# A nanobody against a NifU N-terminal domain protein

The nanobody covered a surface made of the target's N-terminal tail, the short helix after it, and a neighbouring strand and loop. The target was a NIF system FeS cluster assembly NifU N-terminal domain-containing protein.

Target sequence: MFSPRVIDNYLKPRNLKEISDPHGVSVITGPCGDTMYIGLKIDKDRIVEIGFLTDGCGPTVACGSVLSQLALGKTITEAAALNQETLLIALGGLPESHLHCAKLAVDTLHQALKNCENQGGESNAKG

Starting nanobody (VHH): QVQLVETGGGLVQAGGSLRLSCAASGNTSGINLMGWYRQAPGKQRELVAAIFNEGDTYYADSVQGRFTISRDNAKNAVYLQMNSLTPEDTAVYFCNANVRDRGPLFRRYDYWGQGTQVTVSS

Computed backbone of the complex, before any changes:
């Protein structure tokens, strides 16, 4: 049985959107076949805009919604410290069969953060 | 589009049981979540129970242990078994389907039934 936080964030997902002209973006497909997009805008080392999209199941939507709320307003370093445990606590837990949804969300965020840091040193655009 | 038709409402004495049914028709392939909401006079509509395609469920605290949601995928139907009913359960019950499209934004749409009245007399 899902927590009230999971159902709320599935039914009323926050930050479910694409980001225009993002400073970092990531799209990851997990082993279950769920795909998540995260886009970020950074100003003065802080996340000032975040958006996510996913074709995943209900828990995957809830994970993106909660994780994006936790990340908004944080520095890149603070957001990189967010992990599966932090996300699961904020969700009120997930059944064991859905723990991979939290991993997908965290991995997608971490990669988007790395892509923000790489834009100035090495081209990460793919043509 | 999705059409939802509720049946099974009615008048029942306190302590009694009712079973609500909701049949979905139309383009049902995108339904990801089905559930029951209720609205009592003068109150806001509230989520009572929900079931995901994969079988995971949610229940409001006020109905947990008394209500059971289930789904028949072959019939595209969802059911709400309501036991140990009290006058506080009196409301119009609405079936809901949450549908996710396959577009680039993975948009979600809610479809609603017309509602079925449940009245629990003391």
């Amino acid at each position: 049985m899902f927590s009230p936080r999971v159902i709320d964030n599935y039914l009323k997902p926050r930050n479910l959107k694409e980001i225009s002209d993002p400073h970092g973006v990531s799209v990851i497909t997990g082993p279950c076949g769920d795909t998540m997009y995260i886009g970020l805008k950074i100003d003065k080392d802080r996340i000032v805009e975040i958006g996510f999209l996913t074709d995943g199941c209900g828990p995957t939507v809830a994970c993106g919604s909660v994780l994006s709320q936790l990340a908004l307003g944080k520095t890149i370093t603070e957001a990189a410290a967010l992990n599966q445990e932090t996300l699961l606590i904020a969700l009120g837990g997930l059944p064991e069969s859905h723990l991979h949804c939290a991993k997908l969300a965290v991995d997608t965020l971490h990669q988007a953060l790395k892509n923000c840091e790489n834009q100035g040193g090495e081209s990460n655009a793919k043509g | 589009q999705v059409q939802l038709v509720e049946t099974g409402g009615g008048l029942v004495q306190a302590g009694g049981s009712l079973r609500l049914s909701c049949a979905a028709s139309g383009n049902t392939s995108g339904i990801n979540l089905m559930g029951w909401y209720r609205q009592a006079p003068g109150k806001q509509r509230e989520l009572v129970a929900a079931i995901f395609n994969e079988g995971d469920t949610y229940y409001a605290d006020s109905v947990q242990g008394r209500f059971t949601i289930s789904r028949d995928n072959a019939k595209n139907a969802v059911y709400l078994q309501m036991n140990s009913l009290t006058p506080e359960d009196t409301a119009v019950y609405f079936c809901n389907a949450n549908v996710r499209d396959r577009g680039p934004l993975f948009r979600r749409y809610d479809y609603w039934g017309q509602g079925t009245q449940v009245t629990v007399s003391s």

At the start, CDR2 lay along target Met1 to Ile7, CDR1 and CDR3 converged on target Tyr10, and CDR3 also reached target Leu53 to Gly56. Numbering is sequential along each chain, and mutations always refer to the nanobody. Every structure and every effect of a sequence change was computed, not measured.

## 1. T57N+L105F

Nanobody Thr57, in CDR2, made a backbone-to-backbone hydrogen bond with target Phe2, while Leu105, in CDR3, grazed target Leu53. The pair was predicted to be harmless but brought no gain, and was not kept. Asn57 preserved the bond, which uses no side-chain atoms, and Phe105 only brushed target Glu18 and Leu53.

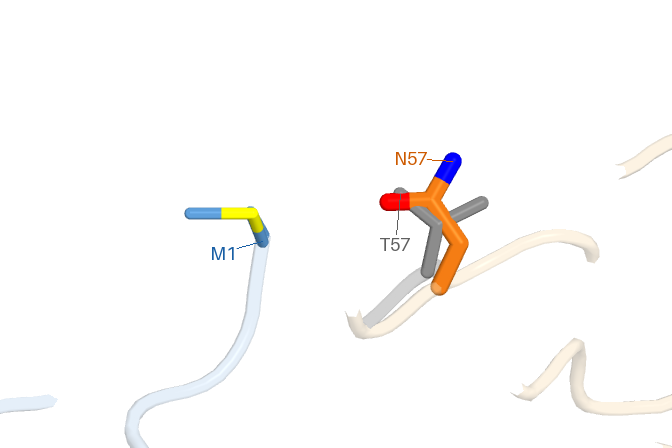
T57N near target Met1, with the old side chain gray, the new one orange and the target blue. Dashes in these pictures mark polar contacts in a single prediction; a bond that most other predictions lack is treated as absent in the text.

## 2. Y58L+F106L

In the starting design, CDR2 Tyr58 rested on target Pro4 and Ile7, and CDR3 Phe106 on target Leu53, Thr54 and Asp55. Computed binding fell sharply, and no reliable binding mode emerged. Leucine is hydrophobic but lacks a ring's broad face, so one or both sites probably needed that surface.

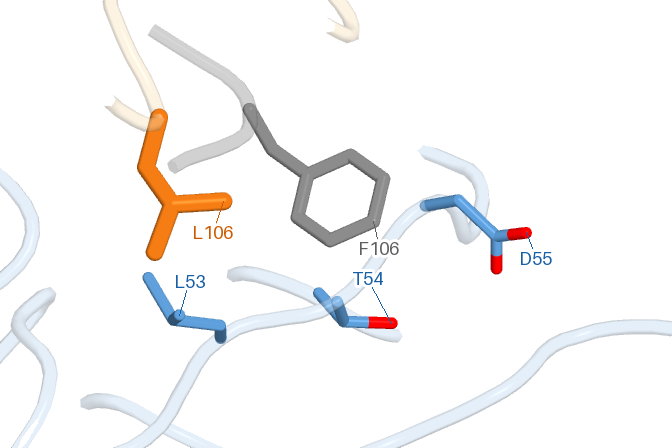
F106L overlaid on the earlier pose, beside target Leu53, Thr54 and Asp55.

## 3. R100V+L105R

CDR3 Arg100 hydrogen-bonded to the backbone of target Asp55 and Gly56, whereas Leu105 hardly reached target Leu53. Computed binding stayed about level, and the starting design remained the running best. Val100 gave up the hydrogen bonds, but Arg105 formed a salt bridge with target Glu18. The loss and gain may have cancelled, or both may have been small.

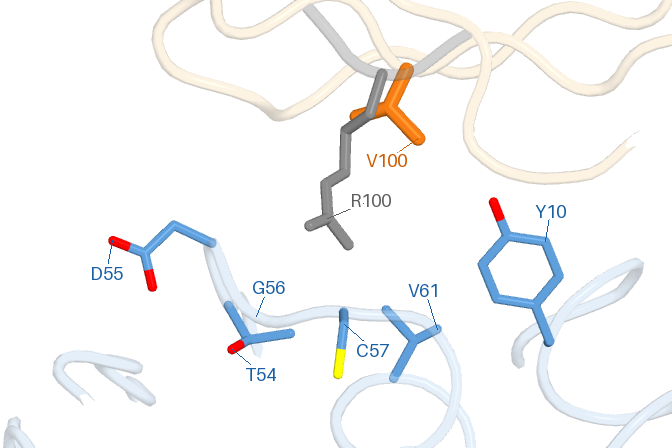
R100V with target Tyr10, Asp55 and Gly56.

## 4. N32E+P104L

CDR1 Asn32 hydrogen-bonded to target Tyr10, and CDR3 Pro104 made only glancing contact with target Leu53. The pair was predicted to be helpful and became the running best. Glu32 kept the bond and added packing on target Tyr10, while Leu104 settled on the target strand residues Thr35 and Thr54. The longer side chains plausibly covered more surface, although nanobody Arg108 slipped off target Pro13.

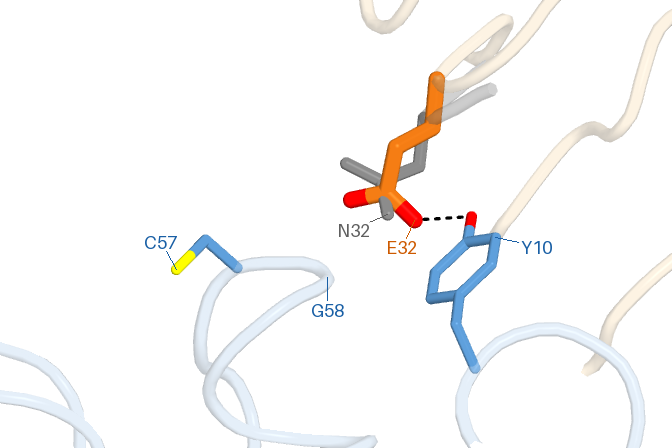
N32E with target Tyr10, Cys57 and Gly58.

## 5. Y58F+R108F

Nanobody Tyr58 now covered target Ser3, Pro4 and Ile7, and CDR3 Arg108 held target Tyr10 through packing and hydrogen bonds, including one to its backbone. Computed binding went down, so the mutant was dropped. Phe58 kept the same partners, but Phe108 lay on target Pro13, and nanobody Glu32 moved its hydrogen bond from target Tyr10 to the Gly58 backbone. The lost polar contacts around Tyr10 were the likelier cost.

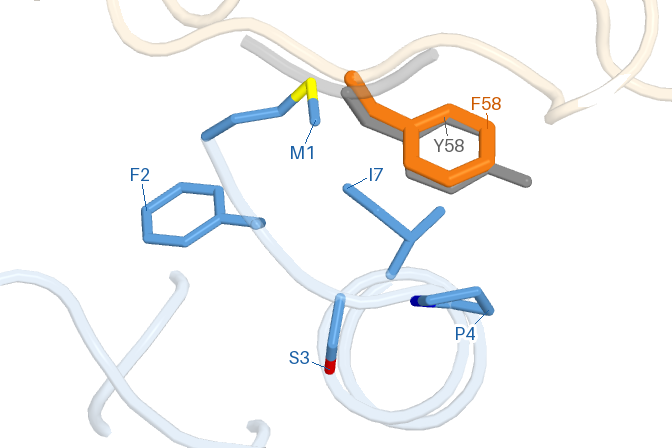
Y58F with target Ser3, Pro4 and Ile7.

## 6. D56E+T57I

CDR2 Asp56 lay against target Phe2 and hydrogen-bonded to target His98, next to the backbone bond made by nanobody Thr57. These mutations were predicted to be harmful and were discarded. Ile57 retained its bond. Glu56 lost target His98, instead bonding to the backbone of target Met1 and touching Phe2 and Pro95. Its extra methylene may have carried the carboxylate past the histidine, though a cost from isoleucine could not be excluded.

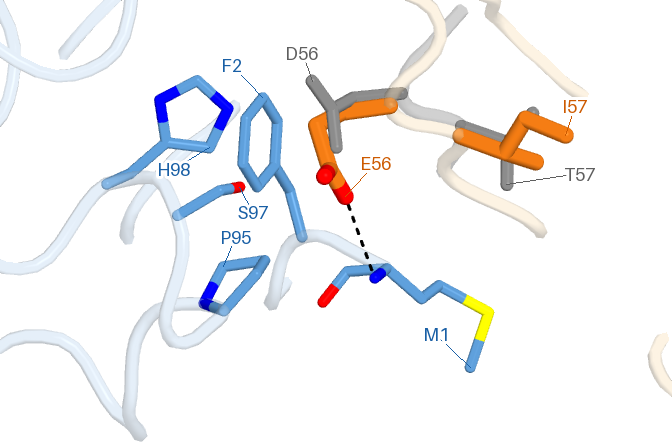
D56E+T57I with target Met1, Phe2, Pro95 and His98.

## 7. G103K+L104F

CDR3 Gly103 skimmed target Thr54 and Asp55, and Leu104 sat on target Thr35 and Thr54. Computed binding went up, making this the running best. Lys103 remained peripheral, but Phe104 spread across target Thr35, Leu53, Thr54 and Asp55 and made a backbone-to-backbone hydrogen bond with Thr54. Better seating of the loop against the strand, through either mutation, probably outweighed the loss of nanobody Asn98's bond to target Tyr10.

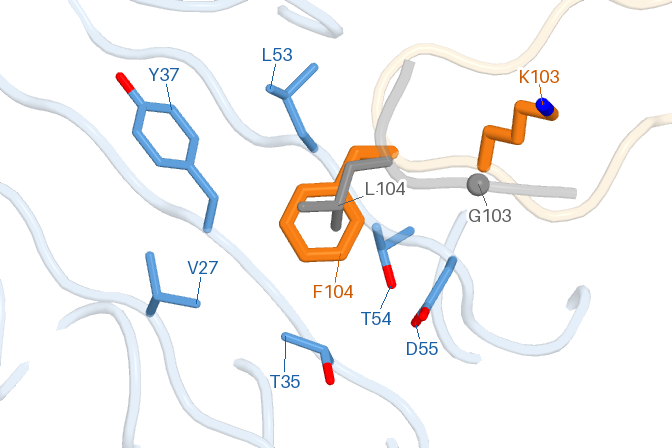
G103K+L104F with target Thr35, Leu53, Thr54 and Asp55.

## 8. Y58F+K103S

Nanobody Tyr58 lay over target Ser3, Pro4 and Ile7, while Lys103 scarcely touched target Thr54 and Asp55. The prediction was a harmful effect, and neither mutation was kept. Both new residues had the same partners as before, and small gains appeared at target Ile7, Tyr10 and Leu11. However, nanobody Phe104 lost its backbone bond, Leu105 left target Leu53, and Phe106 left target Pro13. Position 103 may therefore have shaped the loop while contributing little contact itself.

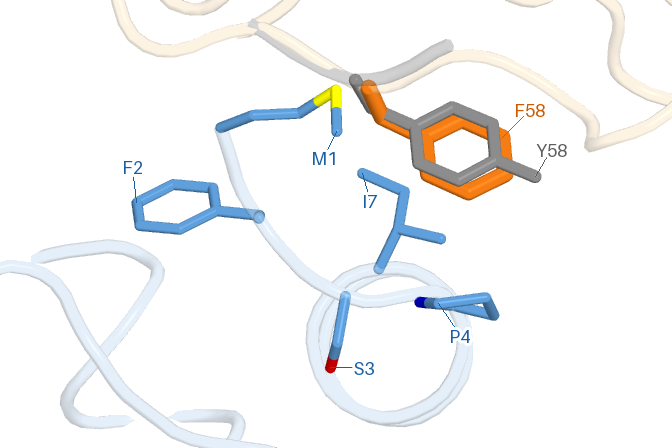
Y58F beside target Phe2, Ser3, Pro4 and Ile7.

## 9. L33Y+F104P+F106W+R108P

CDR1 Leu33 and CDR3 Arg108 both engaged target Tyr10, and nanobody Phe104 lay on the strands. Nanobody Phe106 by now rested on target Pro13, Leu16 and Val61. Computed binding dropped steeply, leaving no dependable pose and the running best unchanged. Proline restricts the backbone and lacks an amide hydrogen, so two of them could have distorted CDR3. The enlarged side chains at 33 and 106 might also have crowded the interface.

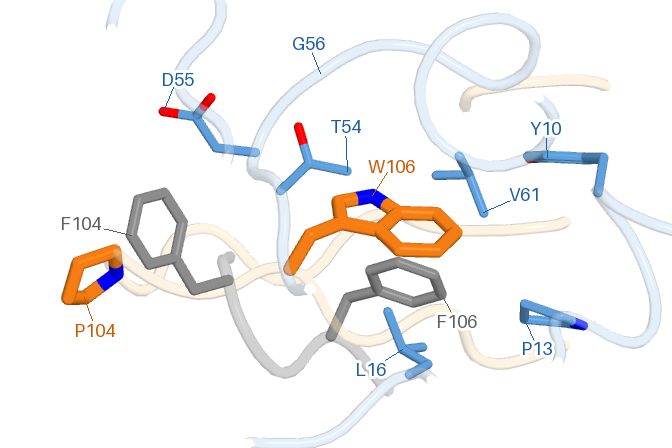
F104P+F106W with target Pro13, Leu16, Thr54 and Val61.

## 10. N98A+F104Y

CDR3 Asn98 lightly touched target Tyr10 and Leu11, while Phe104 packed on both strands and bonded to the backbone of target Thr54. This mutant was predicted to be very harmful and was set aside. Ala98 barely reached target Tyr10, and Tyr104 had no stable target contact. New bonds to the target backbone elsewhere did not compensate. The added hydroxyl may have fitted poorly against the strands, or removing Asn98 may have unsettled the loop.

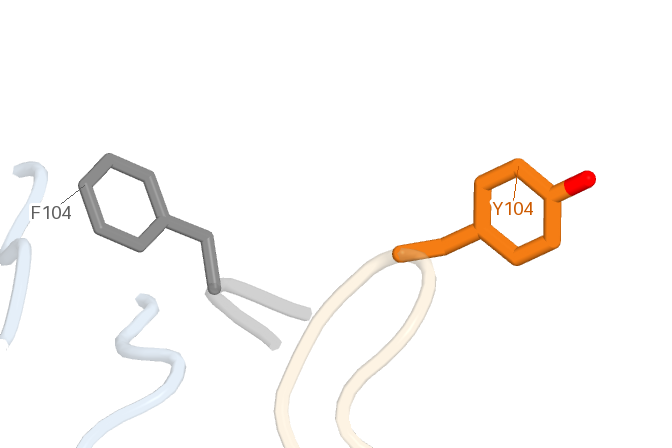
F104Y with the old binder overlaid on the new pose, and no target residue near enough to draw.

## 11. Y59I+R100L+R102W+F104H

CDR2 Tyr59 touched target Met1. In CDR3, Arg100 bonded to the backbone of target Gly56, Arg102 to that of Asp55 and Gly56, and Phe104 covered the strands. Arg102 also made a salt bridge with target Asp34. Computed binding went far down, with no trustworthy pose, and the mutant was rejected. Removing two arginines from an acidic region while making position 104 more polar was a plausible cause, but the four effects could not be separated.

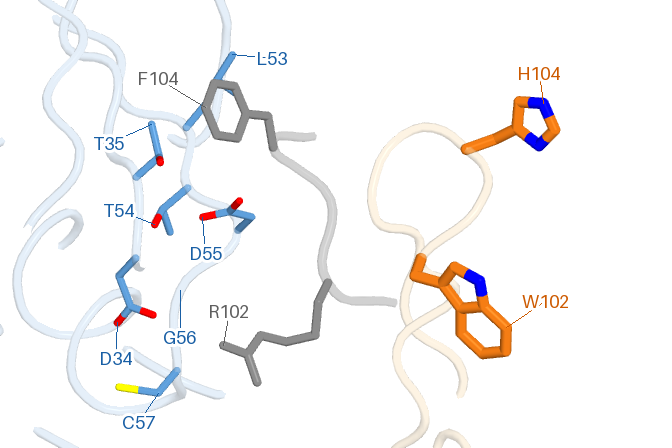
R102W+F104H overlaid on the earlier pose, with target Asp34, Thr54, Asp55 and Gly56.

## 12. Y58F+F104L+L105R+R108Q

Nanobody Tyr58 covered target Ser3, Pro4 and Ile7, and Phe104 the strands. Nanobody Leu105 touched target Leu16 and Leu53, and Arg108 held target Tyr10. Together the mutations were predicted to be helpful, and all four entered the running best.

Phe58 kept its packing, and Leu104 kept the backbone bond to target Thr54, so neither the hydroxyl at 58 nor the ring at 104 appeared essential. Arg105 paired with target Glu18 while still lying on Leu53, as its long stem and charged tip allow. Gln108 preserved the bond to the Tyr10 backbone, and nanobody Asn98 regained a bond to that tyrosine as Glu32 lost one. The salt bridge may have contributed, although it had brought no net gain in mutant 3.

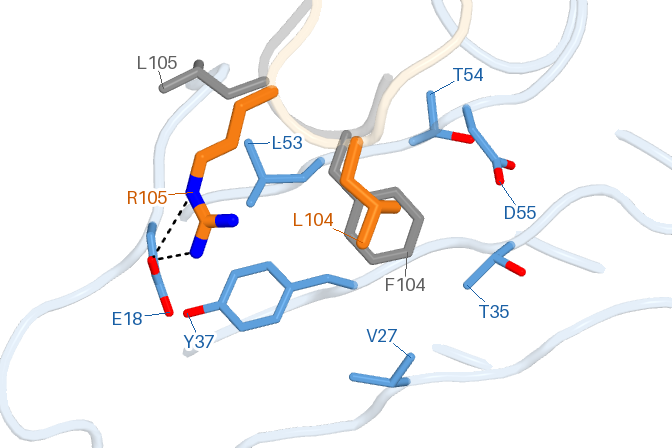
F104L+L105R with target Glu18, Thr35, Leu53 and Thr54.

## 13. L33T+F58L+L104M+F106L

Nanobody Leu33 packed against target Tyr10 and Leu11, Phe58 against Ser3, Pro4 and Ile7, Leu104 against the strands, and Phe106 against Pro13, Leu16, Thr54 and Val61. A large fall in computed binding followed, without a credible pose, and nothing was carried forward. As in mutant 2, both rings had become leucines, again suggesting that at least one mattered, though the other mutations could have added to the loss.

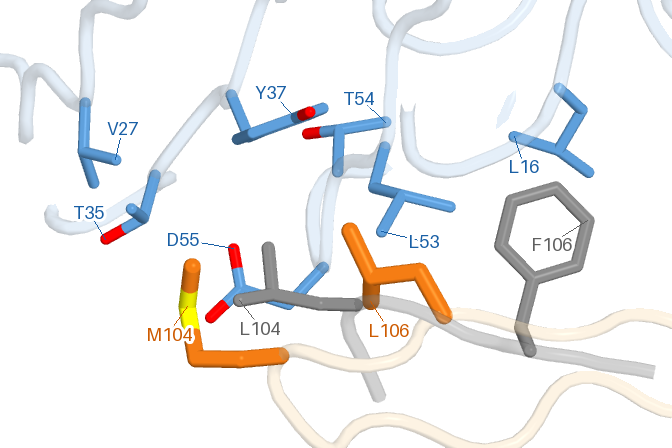
L104M+F106L with target Leu16, Thr35, Leu53 and Thr54.

## 14. L33R+F52P

Nanobody Leu33 lay on target Tyr10 and Leu11, and CDR2 Phe52 spanned target Phe2, Ile7 and Tyr10. The pair was predicted to be severely harmful and was dropped. No convincing complex was obtained. Arginine would have brought charge to a nonpolar patch, while proline would have removed a ring and constrained CDR2; either could explain the result.

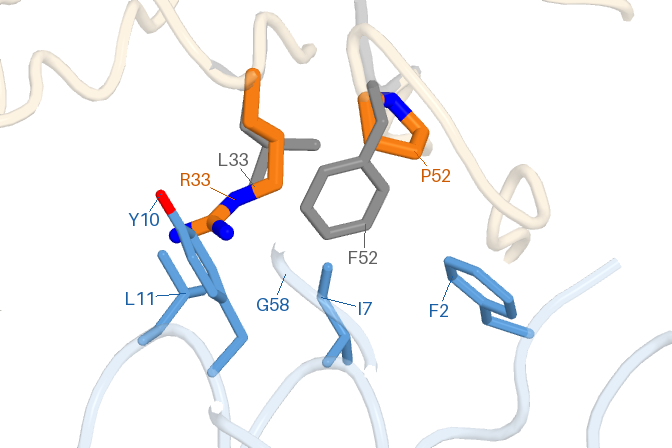
L33R+F52P overlaid on the earlier pose, with target Phe2, Ile7, Tyr10 and Leu11.

## 15. K103L+L104R

Nanobody Lys103 grazed target Thr54 and Asp55, while Leu104 packed on Thr35, Leu53 and Thr54 and made the backbone bond. Computed binding went down, and the running best stood. Neither new residue held a lasting target contact. Nanobody Arg105 also left target Leu53, and Phe106 left Leu16. A charged side chain at 104 probably suited the strand surface poorly, though losing Lys103 may also have shifted the loop.

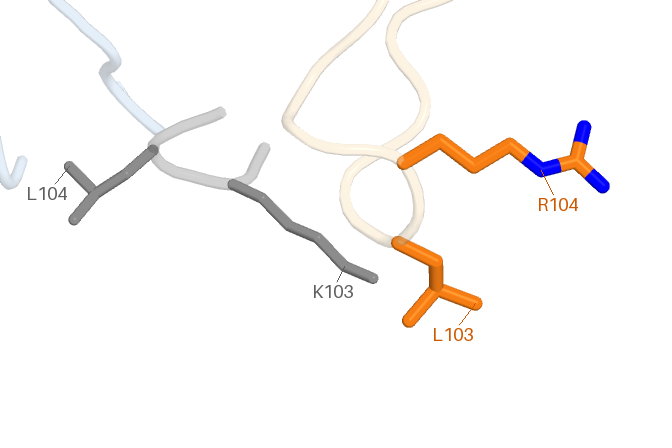
K103L+L104R with the old binder overlaid on the new pose, and no target residue within drawing range.

## 16. R100Q+L104M

Nanobody Arg100 rested on target Tyr10 and bonded to the Gly56 backbone, and Leu104 sat on the strands. The mutations were predicted to be harmful and were not retained. Gln100 only brushed target Tyr10 and Val61. Met104 touched more residues, including target Met36 and Tyr37, but lacked the backbone bond to Thr54, and nanobody Arg105 and Phe106 each lost a strand contact. Wider contact apparently did not replace precise seating.

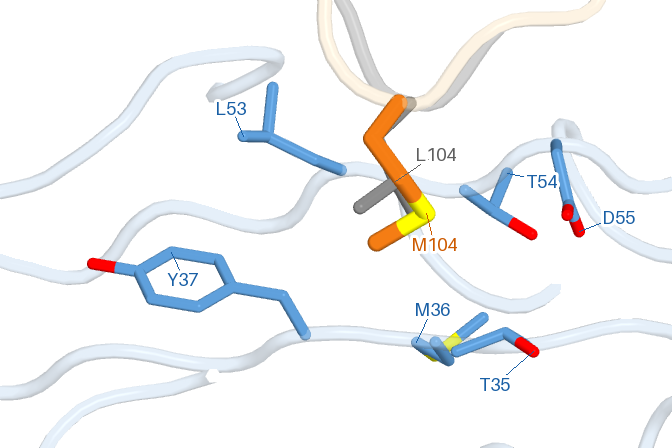
L104M with target Thr35, Met36, Tyr37 and Thr54.

## 17. T57I+F58Y+R100F+F106W

Nanobody Thr57 and Phe58 lay along the target's N-terminal segment, Arg100 engaged target Tyr10 and Gly56, and Phe106 covered target Pro13, Leu16, Thr54 and Val61. Computed binding declined greatly, and the mutant was discarded. Ile57 and Tyr58 preserved their predecessors' contacts, but Phe100 touched only target Val61 and Trp106 only Leu16. Nanobody Asn98, Leu104 and Arg105 also lost packing, suggesting that the two bulky rings displaced CDR3.

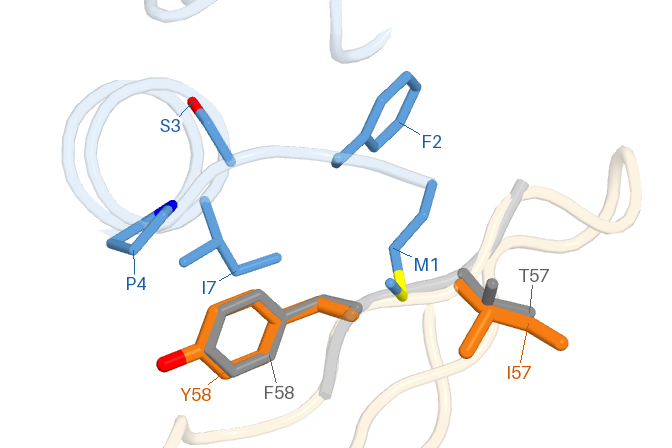
T57I+F58Y with target Phe2, Ser3, Pro4 and Ile7.

## What the predictions favored

Mutant 12 was the best overall, with much stronger predicted binding than the start and a confidently modelled interface. It carried N32E+Y58F+G103K+P104L+L105R+R108Q.

Final nanobody: QVQLVETGGGLVQAGGSLRLSCAASGNTSGIELMGWYRQAPGKQRELVAAIFNEGDTFYADSVQGRFTISRDNAKNAVYLQMNSLTPEDTAVYFCNANVRDRKLRFRQYDYWGQGTQVTVSS

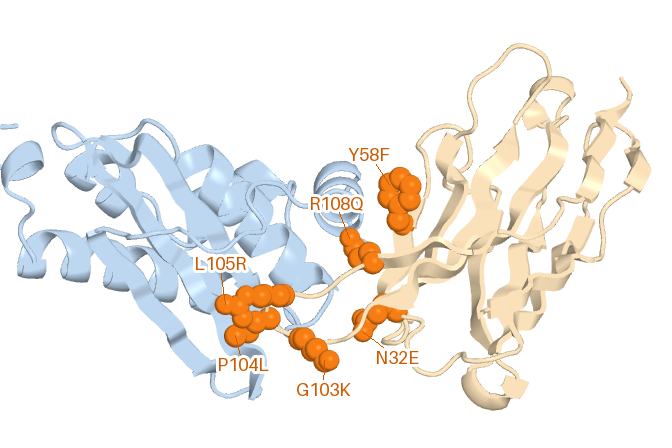
The final complex, with the target pale blue, the nanobody pale orange and the changed side chains as orange spheres.

Because mutations came in groups, each positional preference remained an inference. On the target's tail and first helix, the predictions favored nonpolar cover from nanobody Leu33, Phe52 and an aromatic ring at 58. Beside these, the short Asp56 reached target His98, and position 57 bonded to Phe2 through its backbone. Around target Tyr10, they favored hydrogen-bonding side chains, such as nanobody Asn98 and Gln108.

In the rest of CDR3, they favored leucine or phenylalanine at 104, seated to bond with the backbone of target Thr54, with lysine beside it at 103. Phenylalanine at 106 covered target Pro13, Leu16 and Val61, while arginines at 100 and 102 met the Gly56 loop and another at 105 reached Glu18. The changes to avoid, on these predictions, were new prolines in the contact loops, polar or charged groups at 104, leucine in place of the rings at 58 and 106, and extra bulk at 106.